# Shaping a Minibinder Against Dephospho-CoA Kinase

An enzyme surface that mixes charged and nonpolar side chains poses a chemical problem: a binder must bury the greasy parts without stripping water from polar groups that it cannot pair. Our target is dephospho-CoA kinase from Campylobacter jejuni subsp. jejuni serotype O:2, and we compare a ranked series of variants of a 72-residue minibinder.

Target sequence: MKNAFFVTASIACGKSTFIEIANSLGFKSISADKIAHKILDENALELEKIFSPFSLKNLLKKEKKIDRKILGEIVFNNKEAKKILENFTHPKIRAKILEQMQILDKENKAFFVEIPLFFESGAYENLGKVIVIYTPKELSLKRIMQRDKLSLEAAKARLDSQIDIEEKLKKADFIIKNTNSYADFRQECVKVIQEISKGNM

Starting binder: QEGYDEDLLKEALDKYSAPFGDLEIESIYPSKDPETGDPVWYVFDTAGNLWVFRFNEKENAYDLVFYLFLQL

Computed backbone of the complex, before any changes:
Amino acid sequence: MKNAFFVTASIACGKSTFIEIANSLGFKSISADKIAHKILDENALELEKIFSPFSLKNLLKKEKKIDRKILGEIVFNNKEAKKILENFTHPKIRAKILEQMQILDKENKAFFVEIPLFFESGAYENLGKVIVIYTPKELSLKRIMQRDKLSLEAAKARLDSQIDIEEKLKKADFIIKNTNSYADFRQECVKVIQEISKGNM
Amino acid sequence: QEGYDEDLLKEALDKYSAPFGDLEIESIYPSKDPETGDPVWYVFDTAGNLWVFRFNEKENAYDLVFYLFLQL
């Protein structure tokens, strides 16, 4: 789709802030995690029927919504239940994201698709351009040391256990650095959104 | 009355979610491993995924026992 821009981020880097700024500038967005929650709620009665044989606990909350804790217990305790849930939900979530993308693409205006696991999924490759938001390694290291009370060497080891951000940056169509300053990050977001709006249309 | 160390759970989440990018803890719930009876911690992330951790006293860290991704 020619107007779709996927948004993914490294650890601790403010993806939701980018989406808020884009929305405030008049651009629409699609949230994959909101869709995932919605699929569970919209199919709660069918899911209850499918999974009630696996547990004596009531899978439904008062408002006919899935109790995610009880569903988690069912799928943790039974590998077949996990497989059934994945086979039920994954294609519905993907189809819903694609459906919403098709609707927004017809407006002939850039729109943003928030996919936390964009590269790991691979399901959305070649459907649009990708924006990677990241915090520089030096700043991430400082944040980890302060938050977790770690030595420099321990913080480095923890940071190195993550997926290589450099590989994601090589595949990015747009890159946004998140620094300590909200004002600087906001300016960088606005700059990229304006470039997308002007250059892609 | 079950205690958890949220900083160590976040560390475990960051470690095991590293291939998947920027995931944050949304909620934490206690439970038990059905095979061993050991305490486990259900961690739901902001993307709606479930991660189940067990505390490893030897390593002073949480080990991943199970995970479920809602997204592909």

All structures here are modeled, so every effect on binding is a prediction rather than a measurement. Each candidate is built from the reference, the best design so far, and its swaps carry forward only if it becomes the new reference.

## The binder's helix and sheet

The first candidate swaps A to D at position 18 and Y to F at position 42. It is predicted to bind about as strongly as the starting reference. Neither design settles into a reliable pose, so we cannot assign contacts to the new helix charge or the lost strand hydroxyl.

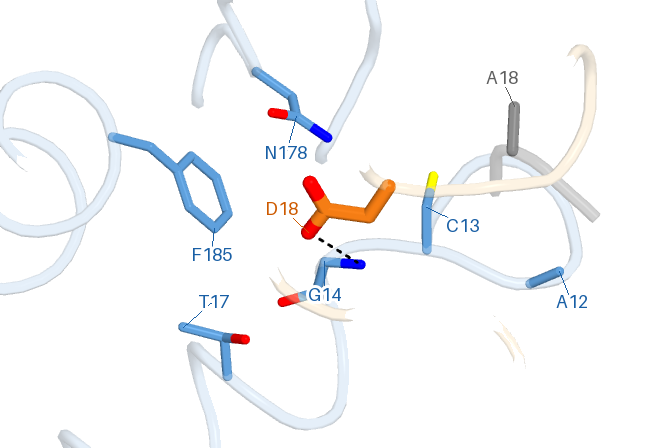
A to D at position 18, with the old binder overlaid on the new pose, the old side chain gray, the new one orange, and target A12, C13, G14 and T17 blue. These views use one predicted model apiece and draw its polar contacts as dashes; only those that persist from model to model count as bonds in the text.

Next come D to Y at position 14, E to N at position 26 and Y to N at position 42. Together they seem to leave predicted complex formation unaffected. The binder's placement remains uncertain.

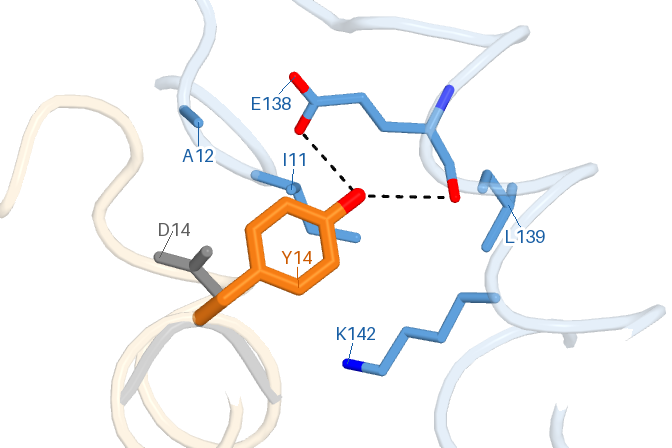
D to Y at position 14 near target I11, A12, E138 and K142, with the old binder overlaid on the new pose.

With F to W at position 44, the modeled complex seems far more tightly bound, and this candidate becomes the reference. A defined pose now appears, in which W44, on the binder's second strand, rests against target L40, R68 and L71 and hydrogen-bonds to the R68 backbone. Tryptophan offers a broader ring than phenylalanine and adds an NH donor, which plausibly helps fix this orientation.

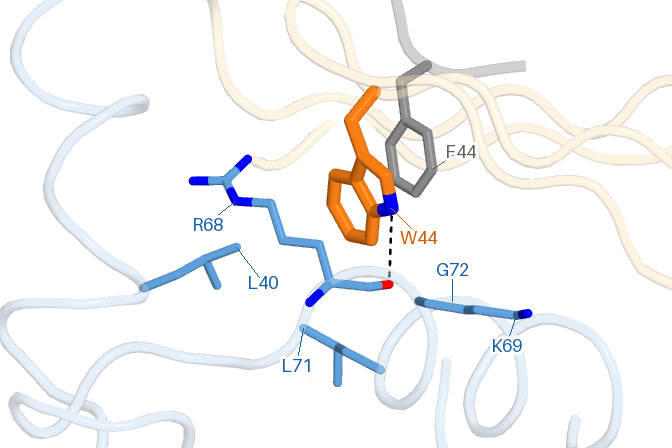
F to W at position 44 among target L40, R68, K69, L71 and G72.

## The fourth strand, the tail and their neighbors

Now swap D to R at position 63, F to K at position 66 and L to Y at position 72. This variant is predicted to bind far less strongly than the reference, and its pose becomes uncertain. Before the swaps, binder F66 covers target V75, F76 and K82, binder L72 meets target H90, L117, E120 and S121, and binder D63 has no stable partner. A charge on the largely nonpolar patch beneath position 66 is a likely cost, though no swap is isolated.

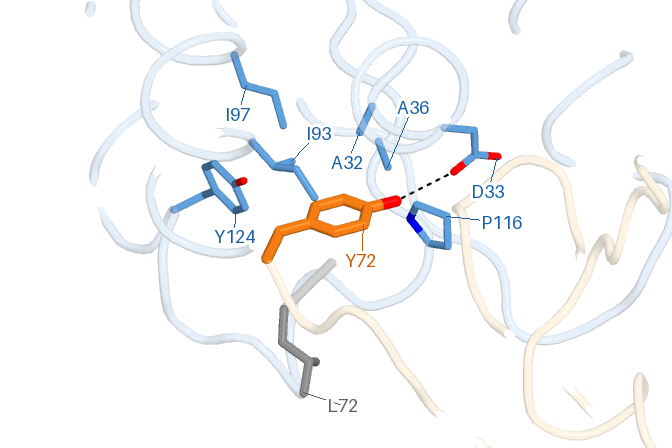
L to Y at position 72 with target A32, D33, I93, P116 and Y124.

Relative to the reference, Y to K at position 67 seems to leave modeled complex formation unaffected. The tyrosine's backbone hydrogen-bonds to target K82, whereas the lysine only grazes that residue. New helix contacts with target R147 and D148 may offset those lost at target E86 and L117.

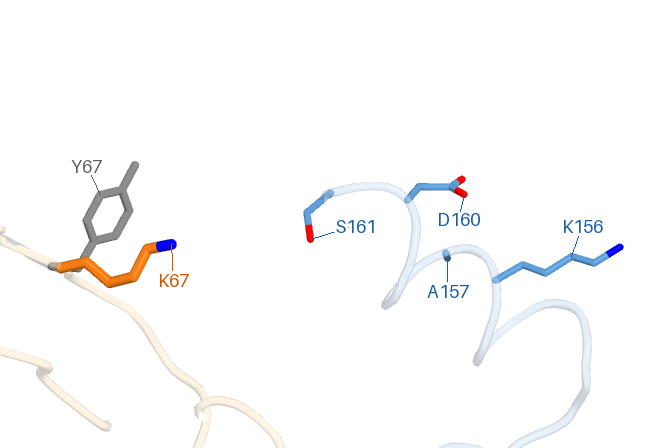
Y to K at position 67 with target K156, A157, D160 and S161.

With Y to D at position 29, Y to H at position 67 and Q to L at position 71, the predicted complex seems more loosely bound. Binder position 29 keeps target K69 but loses R68, while position 67 retains its backbone bond to target K82. In the tail, leucine lies against target A32, D33, A36 and P116 but cannot make glutamine's hydrogen bond to D33. Either loss could matter, and the pose also shifts.

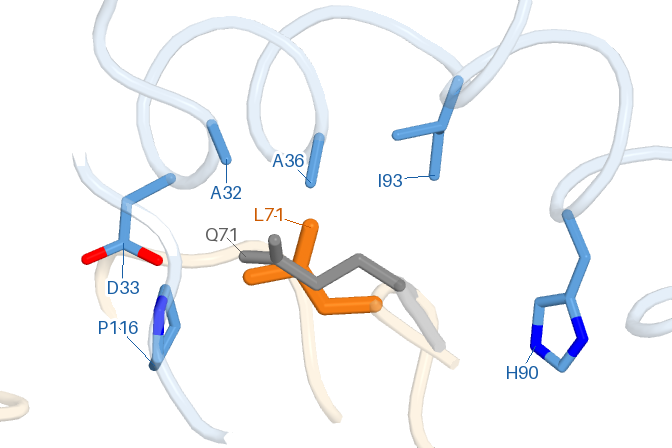
Q to L at position 71 near target A32, D33, A36 and P116.

Swapping W to D at position 44 gives a variant expected to bind about as strongly as the reference. Aspartate gives up tryptophan's contacts and touches target K69 in a different pose. The contacts do not explain the tie, but it warns us that tryptophan's value may belong to one binding arrangement.

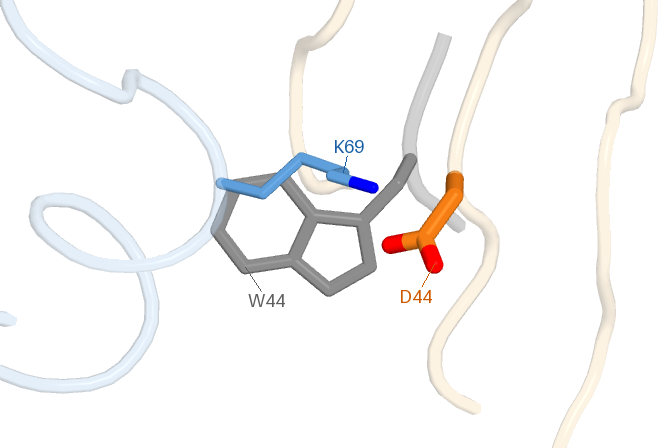
W to D at position 44 beside target K69, with the old binder overlaid on the new pose.

## Where helix and tail meet the target

Together, D to N at position 14, Y to K at position 67 and L to H at position 72 seem to favor complex formation in the model, and all three enter the reference. Binder position 14, previously without a steady partner, gains a backbone hydrogen bond to target R158, which binder A18 now touches too. Binder K67 only brushes target K82, and binder H72 trades leucine's packing for light contact around target H90 and S121. Since the swap at 67 is neutral alone, the gain probably involves position 14, position 72 or the combination.

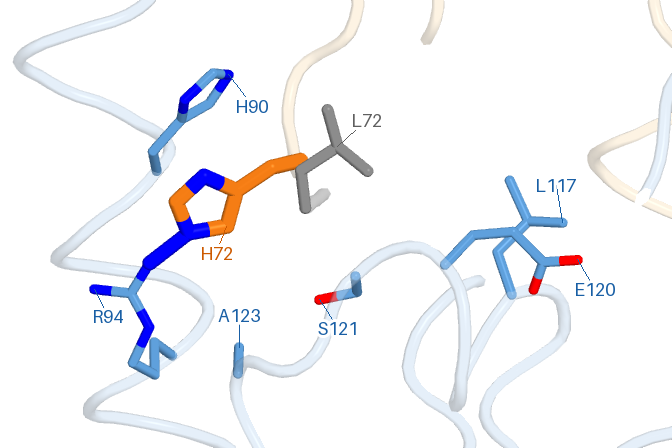
L to H at position 72 near target H90, R94, S121 and A123.

With N to D at position 14 and Q to F at position 71, the computed complex seems far more loosely bound. The aspartate keeps the backbone bond and adds a salt bridge to target R158, but sits near the like charge of target D148. The phenylalanine reaches a nonpolar pocket including target I93, I97, I115 and Y124, at the expense of the hydrogen bond to target D33. Repulsion, an unpaired carboxylate or both may outweigh the added packing.

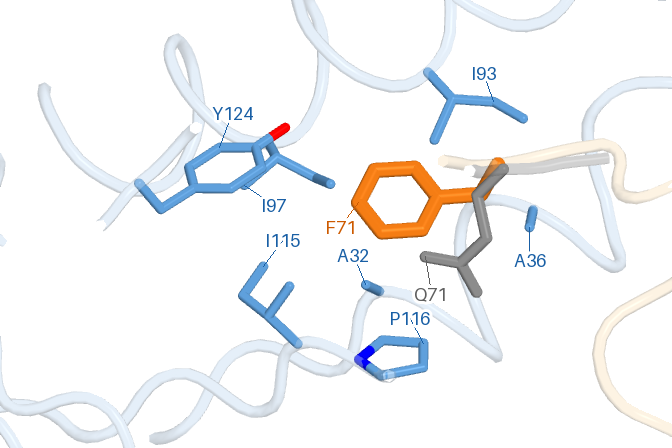
Q to F at position 71 among target I93, I97, I115, P116 and Y124.

Consider P to N at position 19, Y to N at position 42 and F to W at position 66. This variant is predicted to bind about as strongly as the reference. Binder position 19 leaves target L117 for I11 and a hydrogen bond to Q162, while the smaller residue at 42 loosens contact with target G72, E73 and F76. Tryptophan at 66 covers the same patch as phenylalanine, and the gains and losses may cancel.

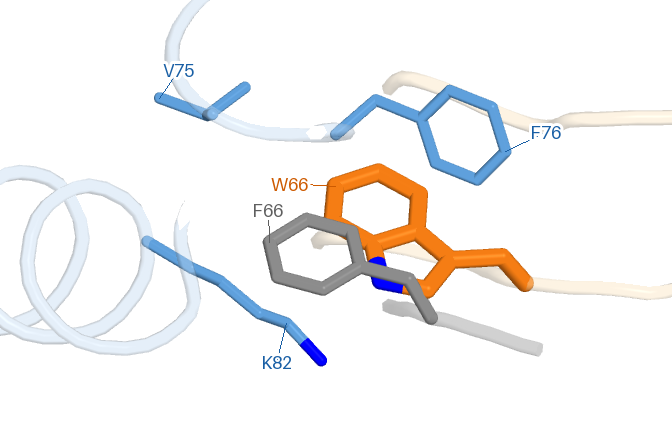
F to W at position 66 against target V75, F76 and K82.

On its own, F to Y at position 20 seems to leave predicted complex formation unaffected. Either ring on the binder's helix leans on target L117, and the added hydroxyl finds no evident partner.

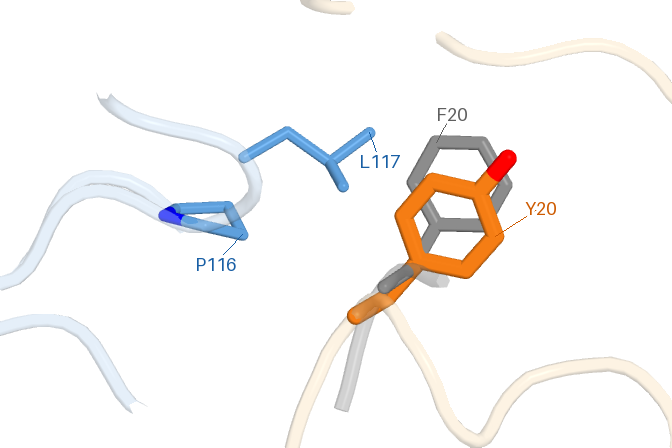
F to Y at position 20 beside target P116 and L117.

With F to Y at position 20 plus F to L at position 69, the modeled complex seems slightly more tightly bound, and both swaps join the reference. Position 20 still meets target L117, position 69 keeps its backbone hydrogen bond to target H90, and binder H72 gains contact with target P116. The previous candidate points to leucine, alone or with tyrosine, as the difference, though its own contacts do not explain why.

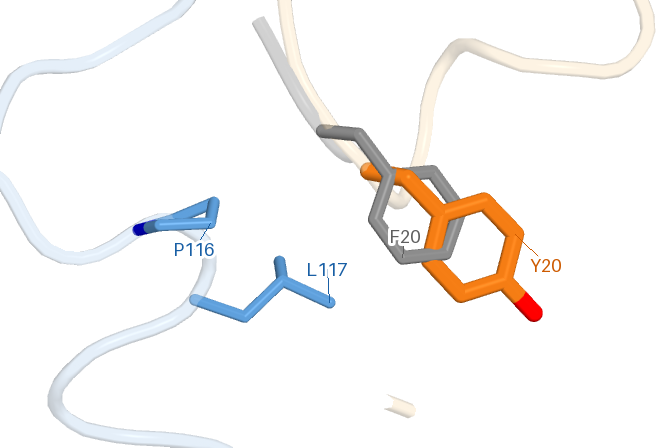
F to Y at position 20 in the double swap, with target P116 and L117.

Swapping L to S at position 69 yields a variant expected to bind about as strongly as the reference. The bond to target H90 survives, as suits a contact made through the backbone rather than the side chain.

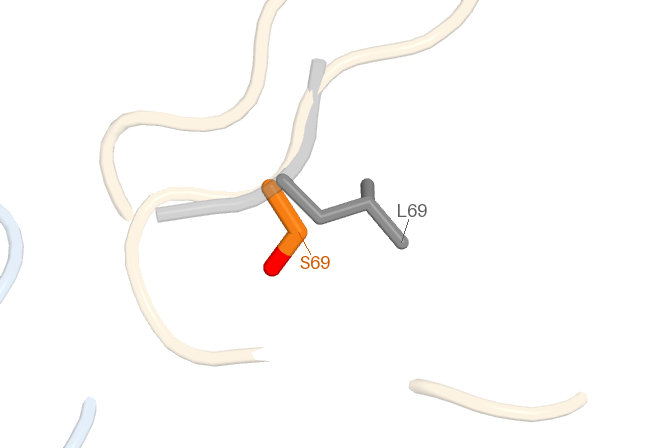
L to S at position 69, with no target residue near enough to draw.

## The loops and the surfaces beside them

Relative to the reference, N to W at position 14, L to R at position 23 and F to D at position 66 seem to disfavor modeled complex formation. The tryptophan adds packing against target L150 and R158, and the arginine turns a glancing contact with target D33 into a salt bridge. The aspartate pairs with target K79 and K82 and still touches F76, but loses V75. Salt bridges carry a cost in displaced water and may not repay the lost aromatic cover, although any of the swaps could contribute.

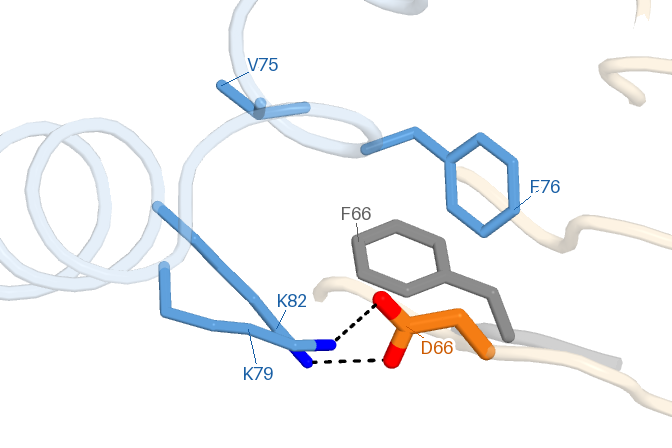
F to D at position 66 with target V75, F76, K79 and K82.

With A to N at position 47 alone, the predicted complex seems far more loosely bound. Both loop residues sit against target D33, and asparagine even adds a hydrogen bond. Elsewhere, however, binder L70 loses its backbone bond to target T89, and binder P34 and Q71 part from target F76 and I93, respectively. The larger side chain probably nudges the binder out of its seat.

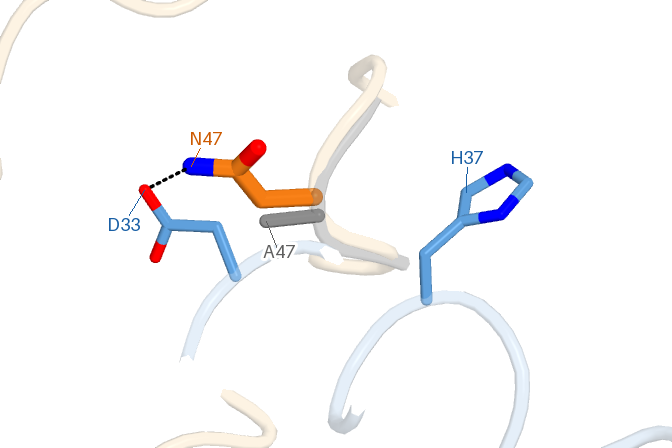
A to N at position 47 beside target D33 and H37.

The candidate with D to K at binder position 33 is predicted to bind about as strongly as the reference. Lysine on this first strand lies against target F76, which aspartate only skims. Neighboring binder P34 loses that same ring, suggesting an even trade.

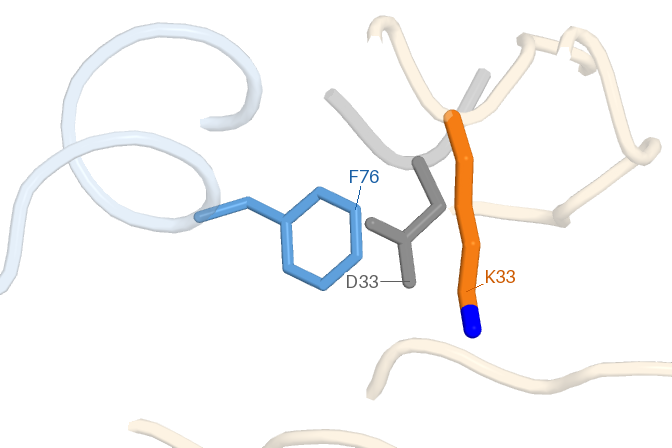
D to K at binder position 33 beside target F76.

In the tail, L to F at position 70 seems to disfavor predicted complex formation. The ring keeps target L40 and T89 and adds L85 and I93, but the backbone bond to T89 disappears. Binder W44, L68 and Q71 also lose some packing, which suggests that the extra bulk disturbs the surrounding fit.

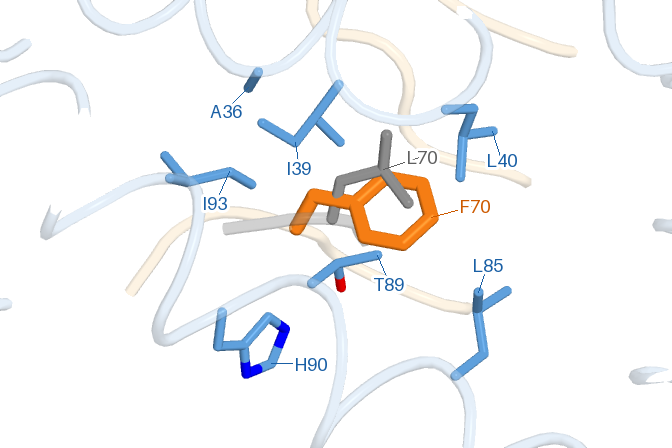
L to F at position 70 among target L40, L85, T89 and I93.

With P to Y at position 34, the modeled complex seems just as tightly bound. This binder loop keeps target N77 and releases F76, so that particular contact appears dispensable.

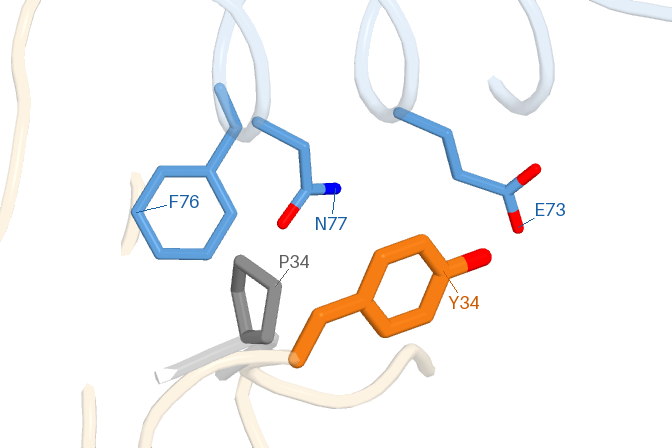
P to Y at position 34 near target E73, F76 and N77.

## The interface as a whole

The best design overall is the candidate that adds Y20 and L69 to the binder's earlier N14, W44, K67 and H72. It has a confidently modeled interface and is predicted to bind far more strongly than the start.

Final binder: QEGYDEDLLKEALNKYSAPYGDLEIESIYPSKDPETGDPVWYVWDTAGNLWVFRFNEKENAYDLVFKLLLQH

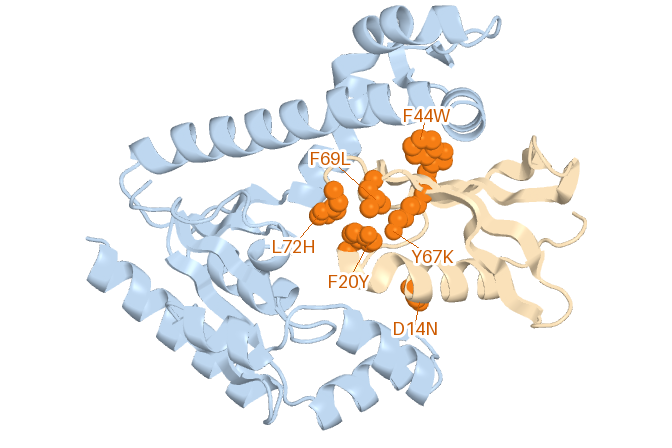
The final complex, with the target pale blue, the binder pale orange and side chains that differ from the start as orange spheres.

The predictions favor a nonpolar sheet face against the target's helices. Tryptophan at binder position 44, meeting target L40, R68 and L71, gives the clearest single gain, although aspartate ties with it in another pose. An aromatic residue at position 66 appears to suit target V75 and F76. Fit seems to matter more than bulk at binder positions 47 and 70, where the models prefer alanine to asparagine and leucine to phenylalanine.

At the polar contacts, the predictions lean toward neutral amides: binder Q71 to hydrogen-bond with target D33, and binder N14 beside target D148 and R158. Binder positions 20, 33, 34, 67 and 69 tolerate the alternatives tried. The predictions argue against added bulk at 47 or 70 and, less certainly because those swaps come in groups, against a charge at 66, an acid at 14 or a nonpolar residue at 71.